The target was the nucleoside diphosphate kinase regulator from Pseudomonadota.

Target sequence: MSVKNRKKPKIVVSDIDHERLTILAGNVSEKLEEVAEELLQELDRAKVVPQKKLPADVVHMGSTVEFRSNDGHERKVTLVYPGEADIAQGKISILTPIGTALIGLTPGQSMSWIARDGKAHELSVLSVSAAEVAGAE

Starting minibinder sequence: SPKEARIKELKDQIAEVHLAMIGIFFRYFLEHEELSEEEKAEALRRFYALQAEYDKLERQLNAVKAQ

Backbone model:
């Protein structure tokens, strides 16, 4: 499945997330090389800002994202690190094609991919909620 | 070295478990309305079994790195 959007804008990433994600992507098994390289490419071209200056409506690690698929369904996911994935809570790993595609988007932006059935799909971001209190650790 | 070989083996196993969890997540999340209640329950059982294996392997990896 390809979820890469060739017109995706330069993402905005906090200095903390930029460092952690670079380490993560640089230390995975070769079996995850394709997703890791895609994430590293986005990080290399990212605008890096201090954590305190990260816009709340930009998807970042821990954001909850509501989006609409072109089938009309609205879905809600939370972007997390791989060990935190949880299907019942809608927590999706950054080391997935969709997770990598979502980081840095804002409401009104979309991405597209070719699904397993060979059909093109479009995903439109409806809202972004900032990371929850867990970041106070 | 034996330590480095073990670390690589664990990382490969973690990646395989991660990929399996991704497959279940996408089917459950994106194809949800096509699944029976039995299929949904099985997907959850398989996902959480894989999550437990992920956690176990990650603990083993951290222990080897600390040696």
């Amino acid at each position: 499945m390809s979820v890469k959007n060739r017109k995706k804008p330069k993402i905005v990433v906090s200095d903390i997330d930029h460092e952690r994600l670079t380490i993560l992507a640089g230390n995975v098994s070769e079996k995850l090389e394709e997703v890791a390289e895609e994430l590293l490419q986005e990080l290399d071209r990212a605008k890096v800002v201090p954590q305190k200056k990260l816009p709340a409506d930009v998807v970042h690690m821990g954001s909850t994202v509501e989006f609409r698929s072109n089938d009309g369904h609205e879905r809600k996911v939370t972007l997390v690190y791989p060990g935190e994935a949880d299907i019942a809570q809608g927590k999706i790993s950054i080391l997935t094609p969709i997770g990598t595609a979502l980081i840095g988007l804002t409401p009104g932006q979309s991405m597209s991919w070719i699904a397993r059935d060979g059909k093109a799909h479009e995903l439109s971001v409806l809202s972004v909620s900032a990371a929850e209190v867990a970041g106070a650790e | 070295s034996p330590k480095e070989a073990r670390i690589k083996e664990l990382k490969d196993q973690i990646a395989e478990v991660h990929l399996a969890m991704i497959g279940i997540f996408f089917r459950y999340f994106l194809e949800h309305e096509e699944l029976s209640e039995e299929e949904k329950a099985e997907a959850l059982r398989r996902f959480y079994a894989l999550q437990a294996e992920y956690d176990k392997l990650e603990r083993q990896l951290n222990a080897v790195k600390a040696q």

All structures here were predicted, and the binding outcomes were computed from them rather than measured.

The sequence containing F47->M was predicted to bind far more loosely than the starting design, which remained the current lead. On the binder's second helix, F47 had rested against target residues A85, D86 and I87. With methionine, no reliable binding pose emerged, suggesting that a flexible chain could not replace the broad face of a ring.

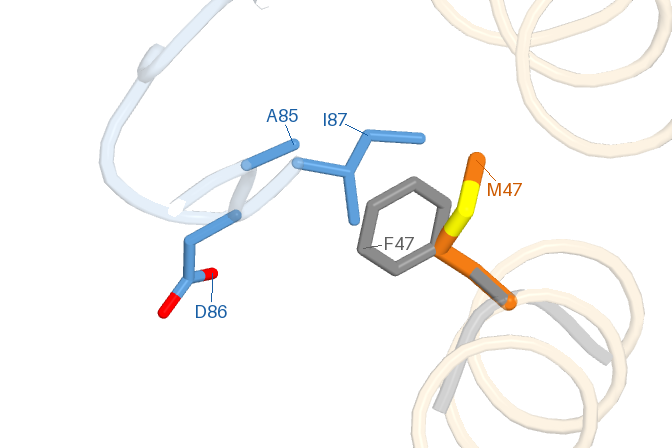
F47->M overlaid on the earlier pose beside target A85, D86 and I87, with the old side chain gray, the new one orange and target residues blue. Here and below, any dashes link polar atoms that lie close in one sampled model; the description keeps to bonds found in a majority of the models.

A15->N sharply lowered predicted affinity. A15, on the first helix, had nestled against the target's K31 and L32. The variant could not be placed with confidence, perhaps because the larger, polar amide did not fit where a methyl group had sat.

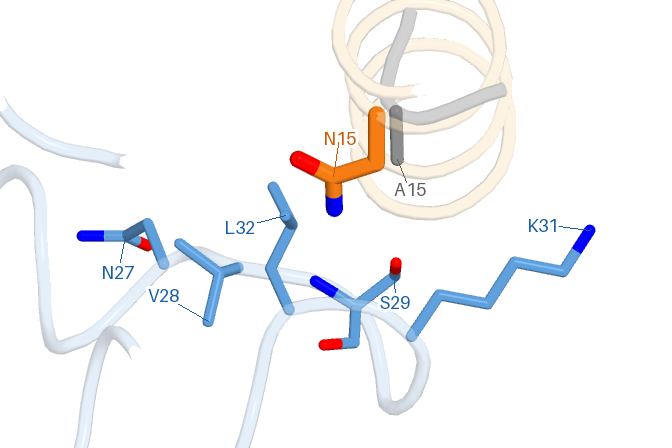
A15->N with target N27, V28, S29, K31 and L32.

By the model's reckoning, D12->K/I24->Y was a far weaker binder than the current lead. In the first helix, D12 had hydrogen-bonded to target S29 and lain against target K31, while I24 only grazed target I87. Repulsion between lysines might explain why no convincing complex formed, but the two substitutions' effects could not be separated.

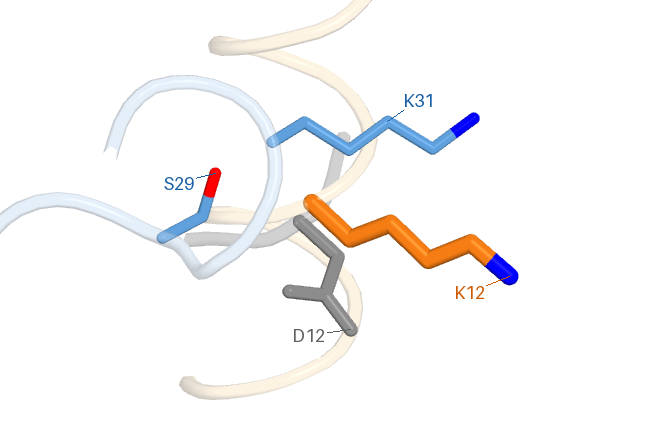
D12->K with target S29 and K31.

The F47->K variant's engagement with the target likely faded severely, and its pose was uncertain. Lysine might have paired with target D86, but a positive charge seemed no substitute for aromatic packing across target A85, D86 and I87.

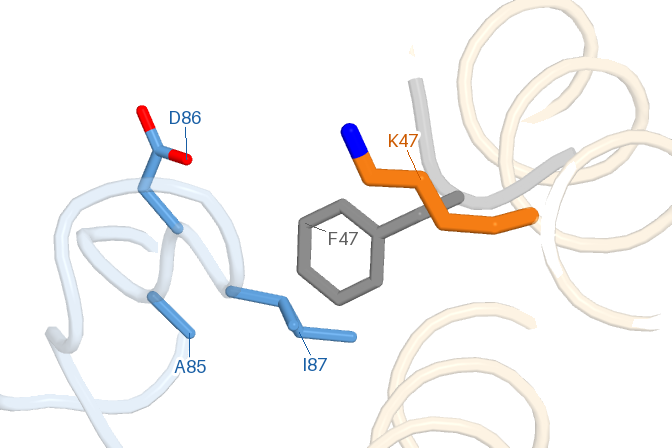
F47->K with target A85, D86 and I87.

The F25->Y variant's predicted affinity stayed about level with the current lead, and the substitution was not kept. F25, on the first helix, had contacted target I87 and I92. Tyrosine lay against target I92 and T96 and hydrogen-bonded to the backbone of target S93. Elsewhere, binder L19 reached target K31 and binder L30 reached target W113, while binder F29 traded target F67 and R75 for I87. The gains and losses apparently cancelled.

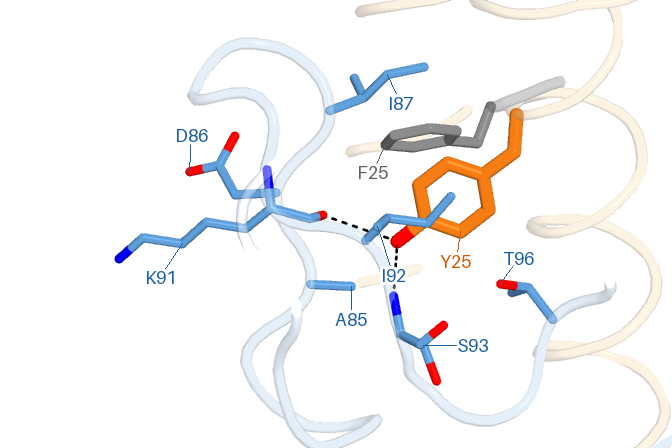
F25->Y with target I87, I92, S93 and T96.

When edited by L30->E, the binder was expected to hold the target less strongly. L30, late in the first helix, had packed against target R75 and I98. Glutamate formed a salt bridge with that arginine but lost the isoleucine, so the ion pair probably did not repay the nonpolar contact it cost.

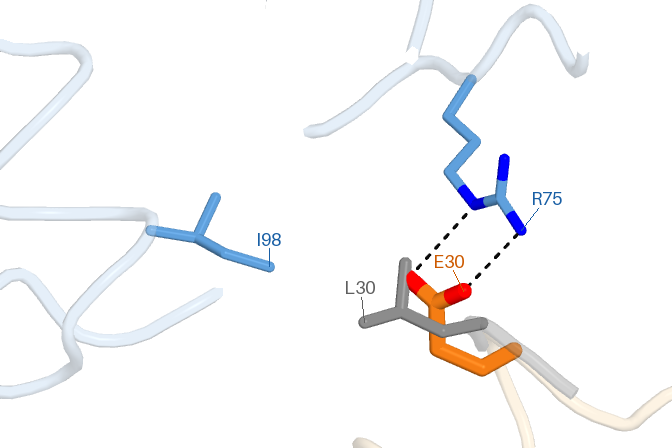
L30->E with target R75 and I98.

The sequence containing D12->M bound far more loosely in the prediction, with no dependable pose. Methionine could not reproduce aspartate's hydrogen bond to target S29 or its negative charge beside target K31. Losing these seemed damaging even without an added positive charge.

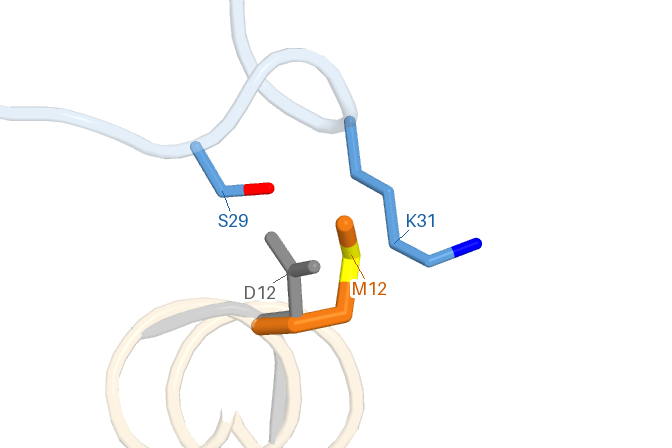
D12->M with target S29 and K31.

The computed effect of F29->E was lower affinity. The ring of F29, on the first helix, had covered target F67, R75 and V77. Glutamate gave up that packing and made only a hydrogen bond from its backbone to target R75. A carboxylate was presumably a poor match for this largely nonpolar patch.

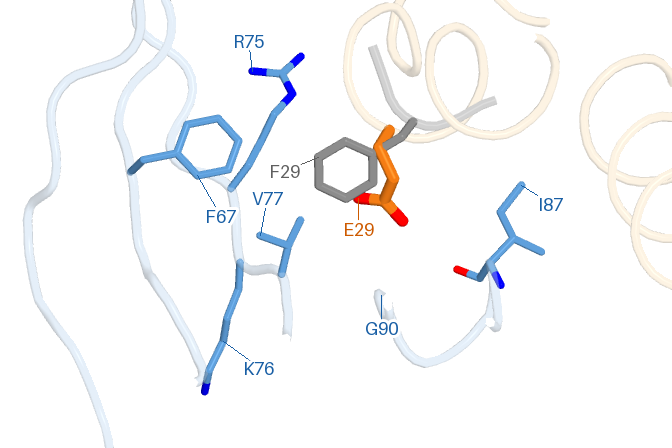
F29->E with target residues including F67, R75 and V77.

The model judged I24->A a far weaker binder than the current lead and found no trustworthy placement for it. Binder I24 had only brushed target I87, so the contacts did not explain the loss. The isoleucine may have supported the binder's own fold.

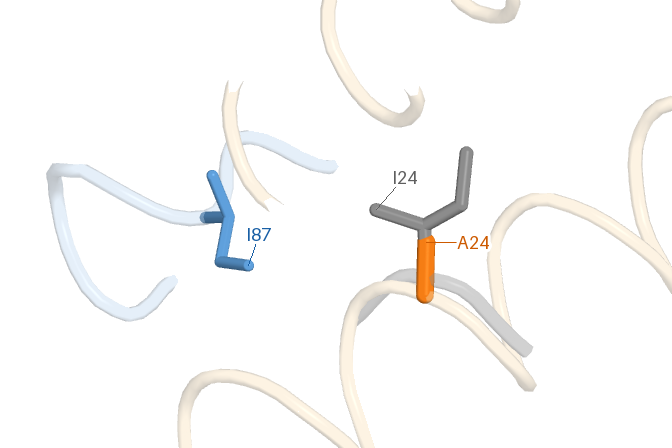
I24->A with target I87.

The A15->V variant's predicted engagement fell away steeply, leaving its pose unresolved. Valine preserved alanine's nonpolar character beside target K31 and L32, yet suffered as asparagine had. Both are larger and less favorable in a helix than alanine, so crowding or helix stability was a likelier cause than polarity alone.

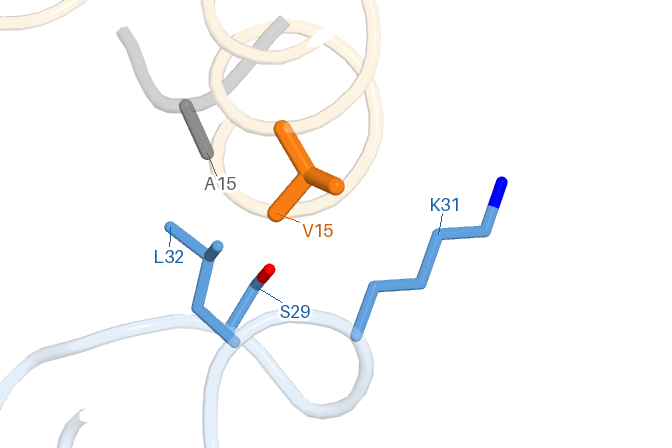
A15->V with target S29, K31 and L32.

The Y48->F variant's computed affinity sank far below the current lead. On the second helix, Y48 had leaned on target D86 and hydrogen-bonded both to it and to the backbone of target A88. Removing just the hydroxyl left no well-defined complex, implying that these bonds helped anchor the helix.

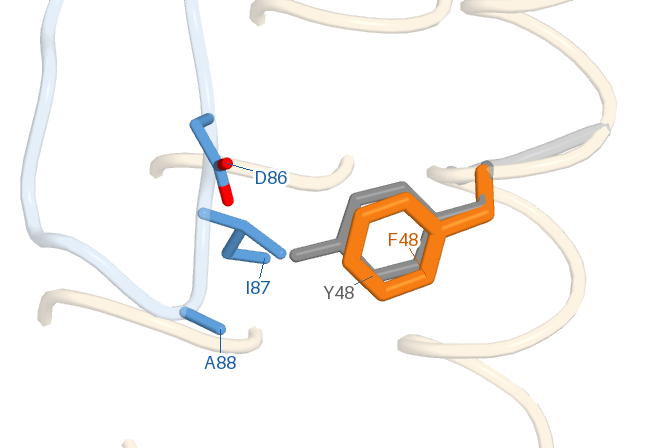
Y48->F overlaid on the earlier pose beside target D86, I87 and A88.

Edited by F29->L, the binder was predicted to bind far more strongly, and this variant became the current lead. Leucine retained the packing against target F67, R75 and V77. Its backbone also hydrogen-bonded to target R75, which gained a salt bridge with binder E33. Glutamate at position 29 had made such a backbone bond too, so the advantage plausibly lay in a smaller hydrophobic side chain that permitted polar contacts while preserving packing.

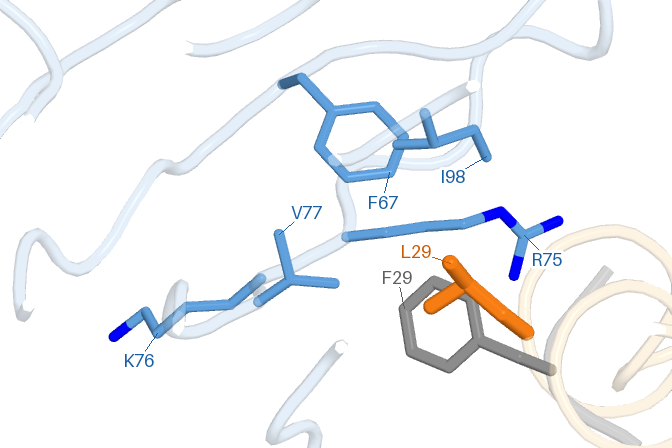
F29->L with target F67, R75, K76, V77 and I98.

The sequence containing K11->A/F25->W was modelled as binding far more loosely than the current lead. K11, on the first helix, had hydrogen-bonded to the backbone of target N27, whereas alanine scarcely reached target S29. Tryptophan kept the contacts that F25 now made with target I87, G90, K91 and I92 and added D86, while binder Y48 gained packing against target A88. The missing bond, the bulkier ring or both could have been responsible.

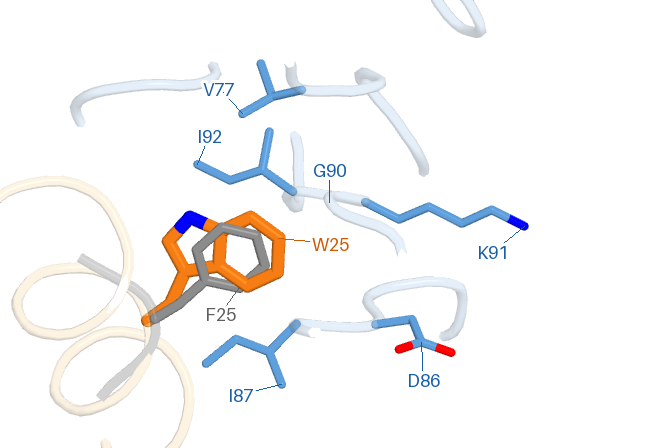
F25->W with target D86, I87, G90, K91 and I92.

Y28->W greatly reduced predicted affinity. Y28, on the first helix, had lain against target I87, and with tryptophan the binder had no assured position. Several binder rings already gathered around that isoleucine, possibly leaving too little room here for an indole.

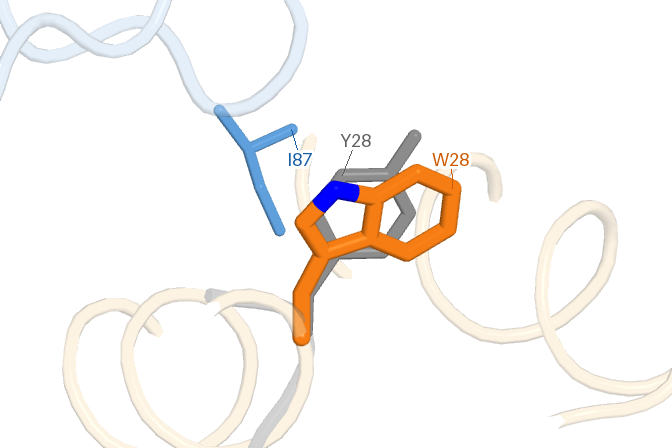
Y28->W overlaid on the earlier pose beside target I87.

By the model's estimate, E16->D/F47->W was a stronger binder than the current lead and replaced it. On the first helix, the shorter aspartate preserved the packing and salt bridge with target K31. Tryptophan, like phenylalanine, covered target A85, D86 and I87. Binder F26 gained contact with target M1, while binder Y48 lost its bond to the backbone of target A88. A broader ring or a less flexible acid might have helped, but neither was tested alone.

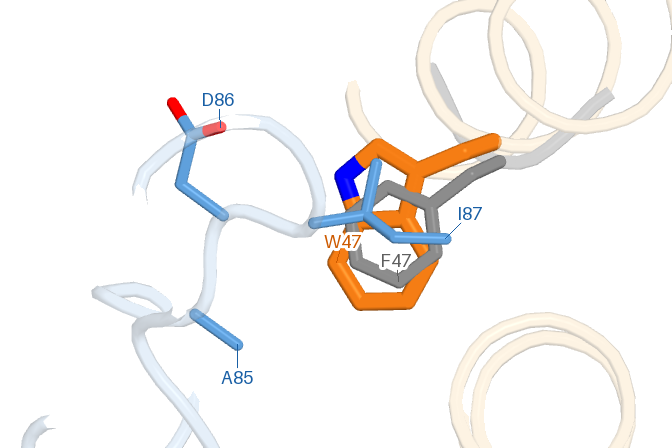
F47->W with target A85, D86 and I87.

The Y54->L variant's modelled engagement weakened, and it was set aside. Y54, on the second helix, had only lightly touched target P82 and G83, and leucine made no lasting contact. Farther away, binder K11 lost its bond to the backbone of target N27, and binder H18 lost both packing and a hydrogen bond with target L95. The tyrosine may therefore have steadied the interface indirectly.

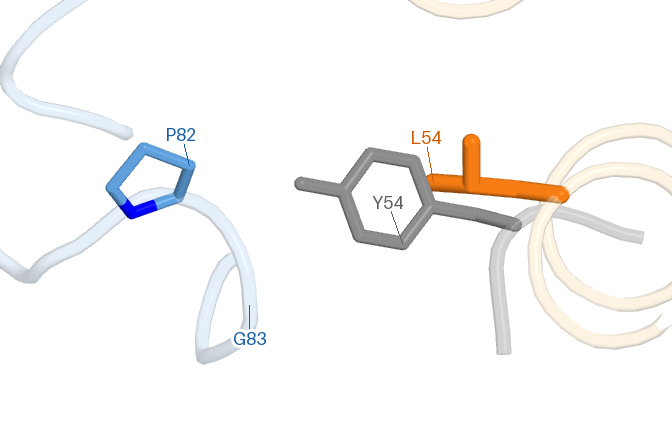
Y54->L with target P82 and G83.

The Q51->K variant's predicted affinity rose above the current lead, and the substitution was kept. On the second helix, glutamine had hydrogen-bonded to the target backbone at A85, whereas lysine bonded at G83. Binder L44 gained packing against target I87, and binder Y48 settled against target A88, recovering its bond to that backbone. Binder F26 lost target M1, and binder L29 stopped packing against target R75. The longer side chain perhaps let the second helix seat better.

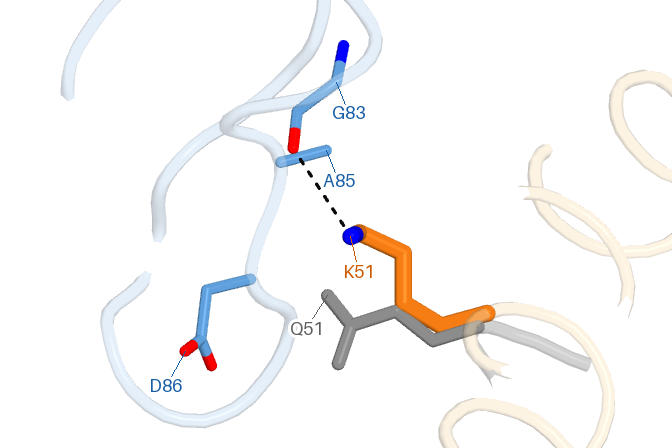
Q51->K with target G83, A85 and D86.

The best design overall carried E16->D/F29->L/F47->W/Q51->K. It was predicted to bind far better than the start, with a confidently modelled interface.

Final sequence: SPKEARIKELKDQIADVHLAMIGIFFRYLLEHEELSEEEKAEALRRWYALKAEYDKLERQLNAVKAQ

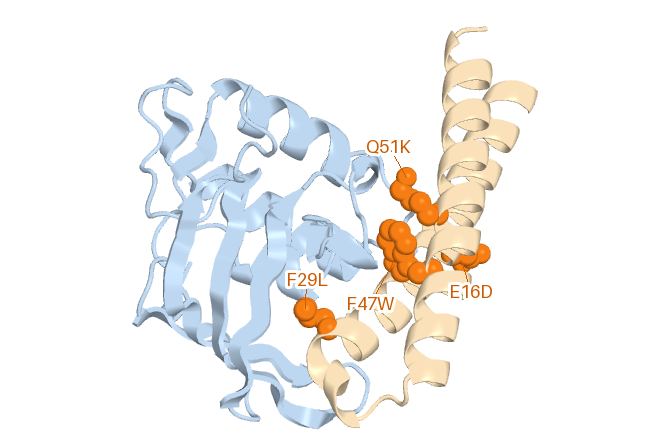
The final complex, with the target pale blue, the binder pale orange and side chains that differ from the start as orange spheres.

The predictions favored a binder that surrounded target I87 and its neighbors with rings: phenylalanine or tyrosine at binder position 25, tyrosine at 28, tryptophan or phenylalanine at 47, and tyrosine with its hydroxyl at 48. Binder leucines at 29 and 30 suited the patch formed by target F67, V77 and I98, with binder E33 pairing with target R75. Along the target stretch from N27 to L32, the preferred binder had aspartate at 12, a small alanine at 15 and an acid at 16. Binder K11, H18 and K51 supplied hydrogen bonds to the target's backbone.

The predictions disfavored glutamate at binder positions 29 and 30, flexible chains at 47, added bulk at 15 and 28, and loss of the hydrogen-bonding groups at 12 and 48. They also favored keeping binder I24 and Y54, although neither made much direct contact with the target.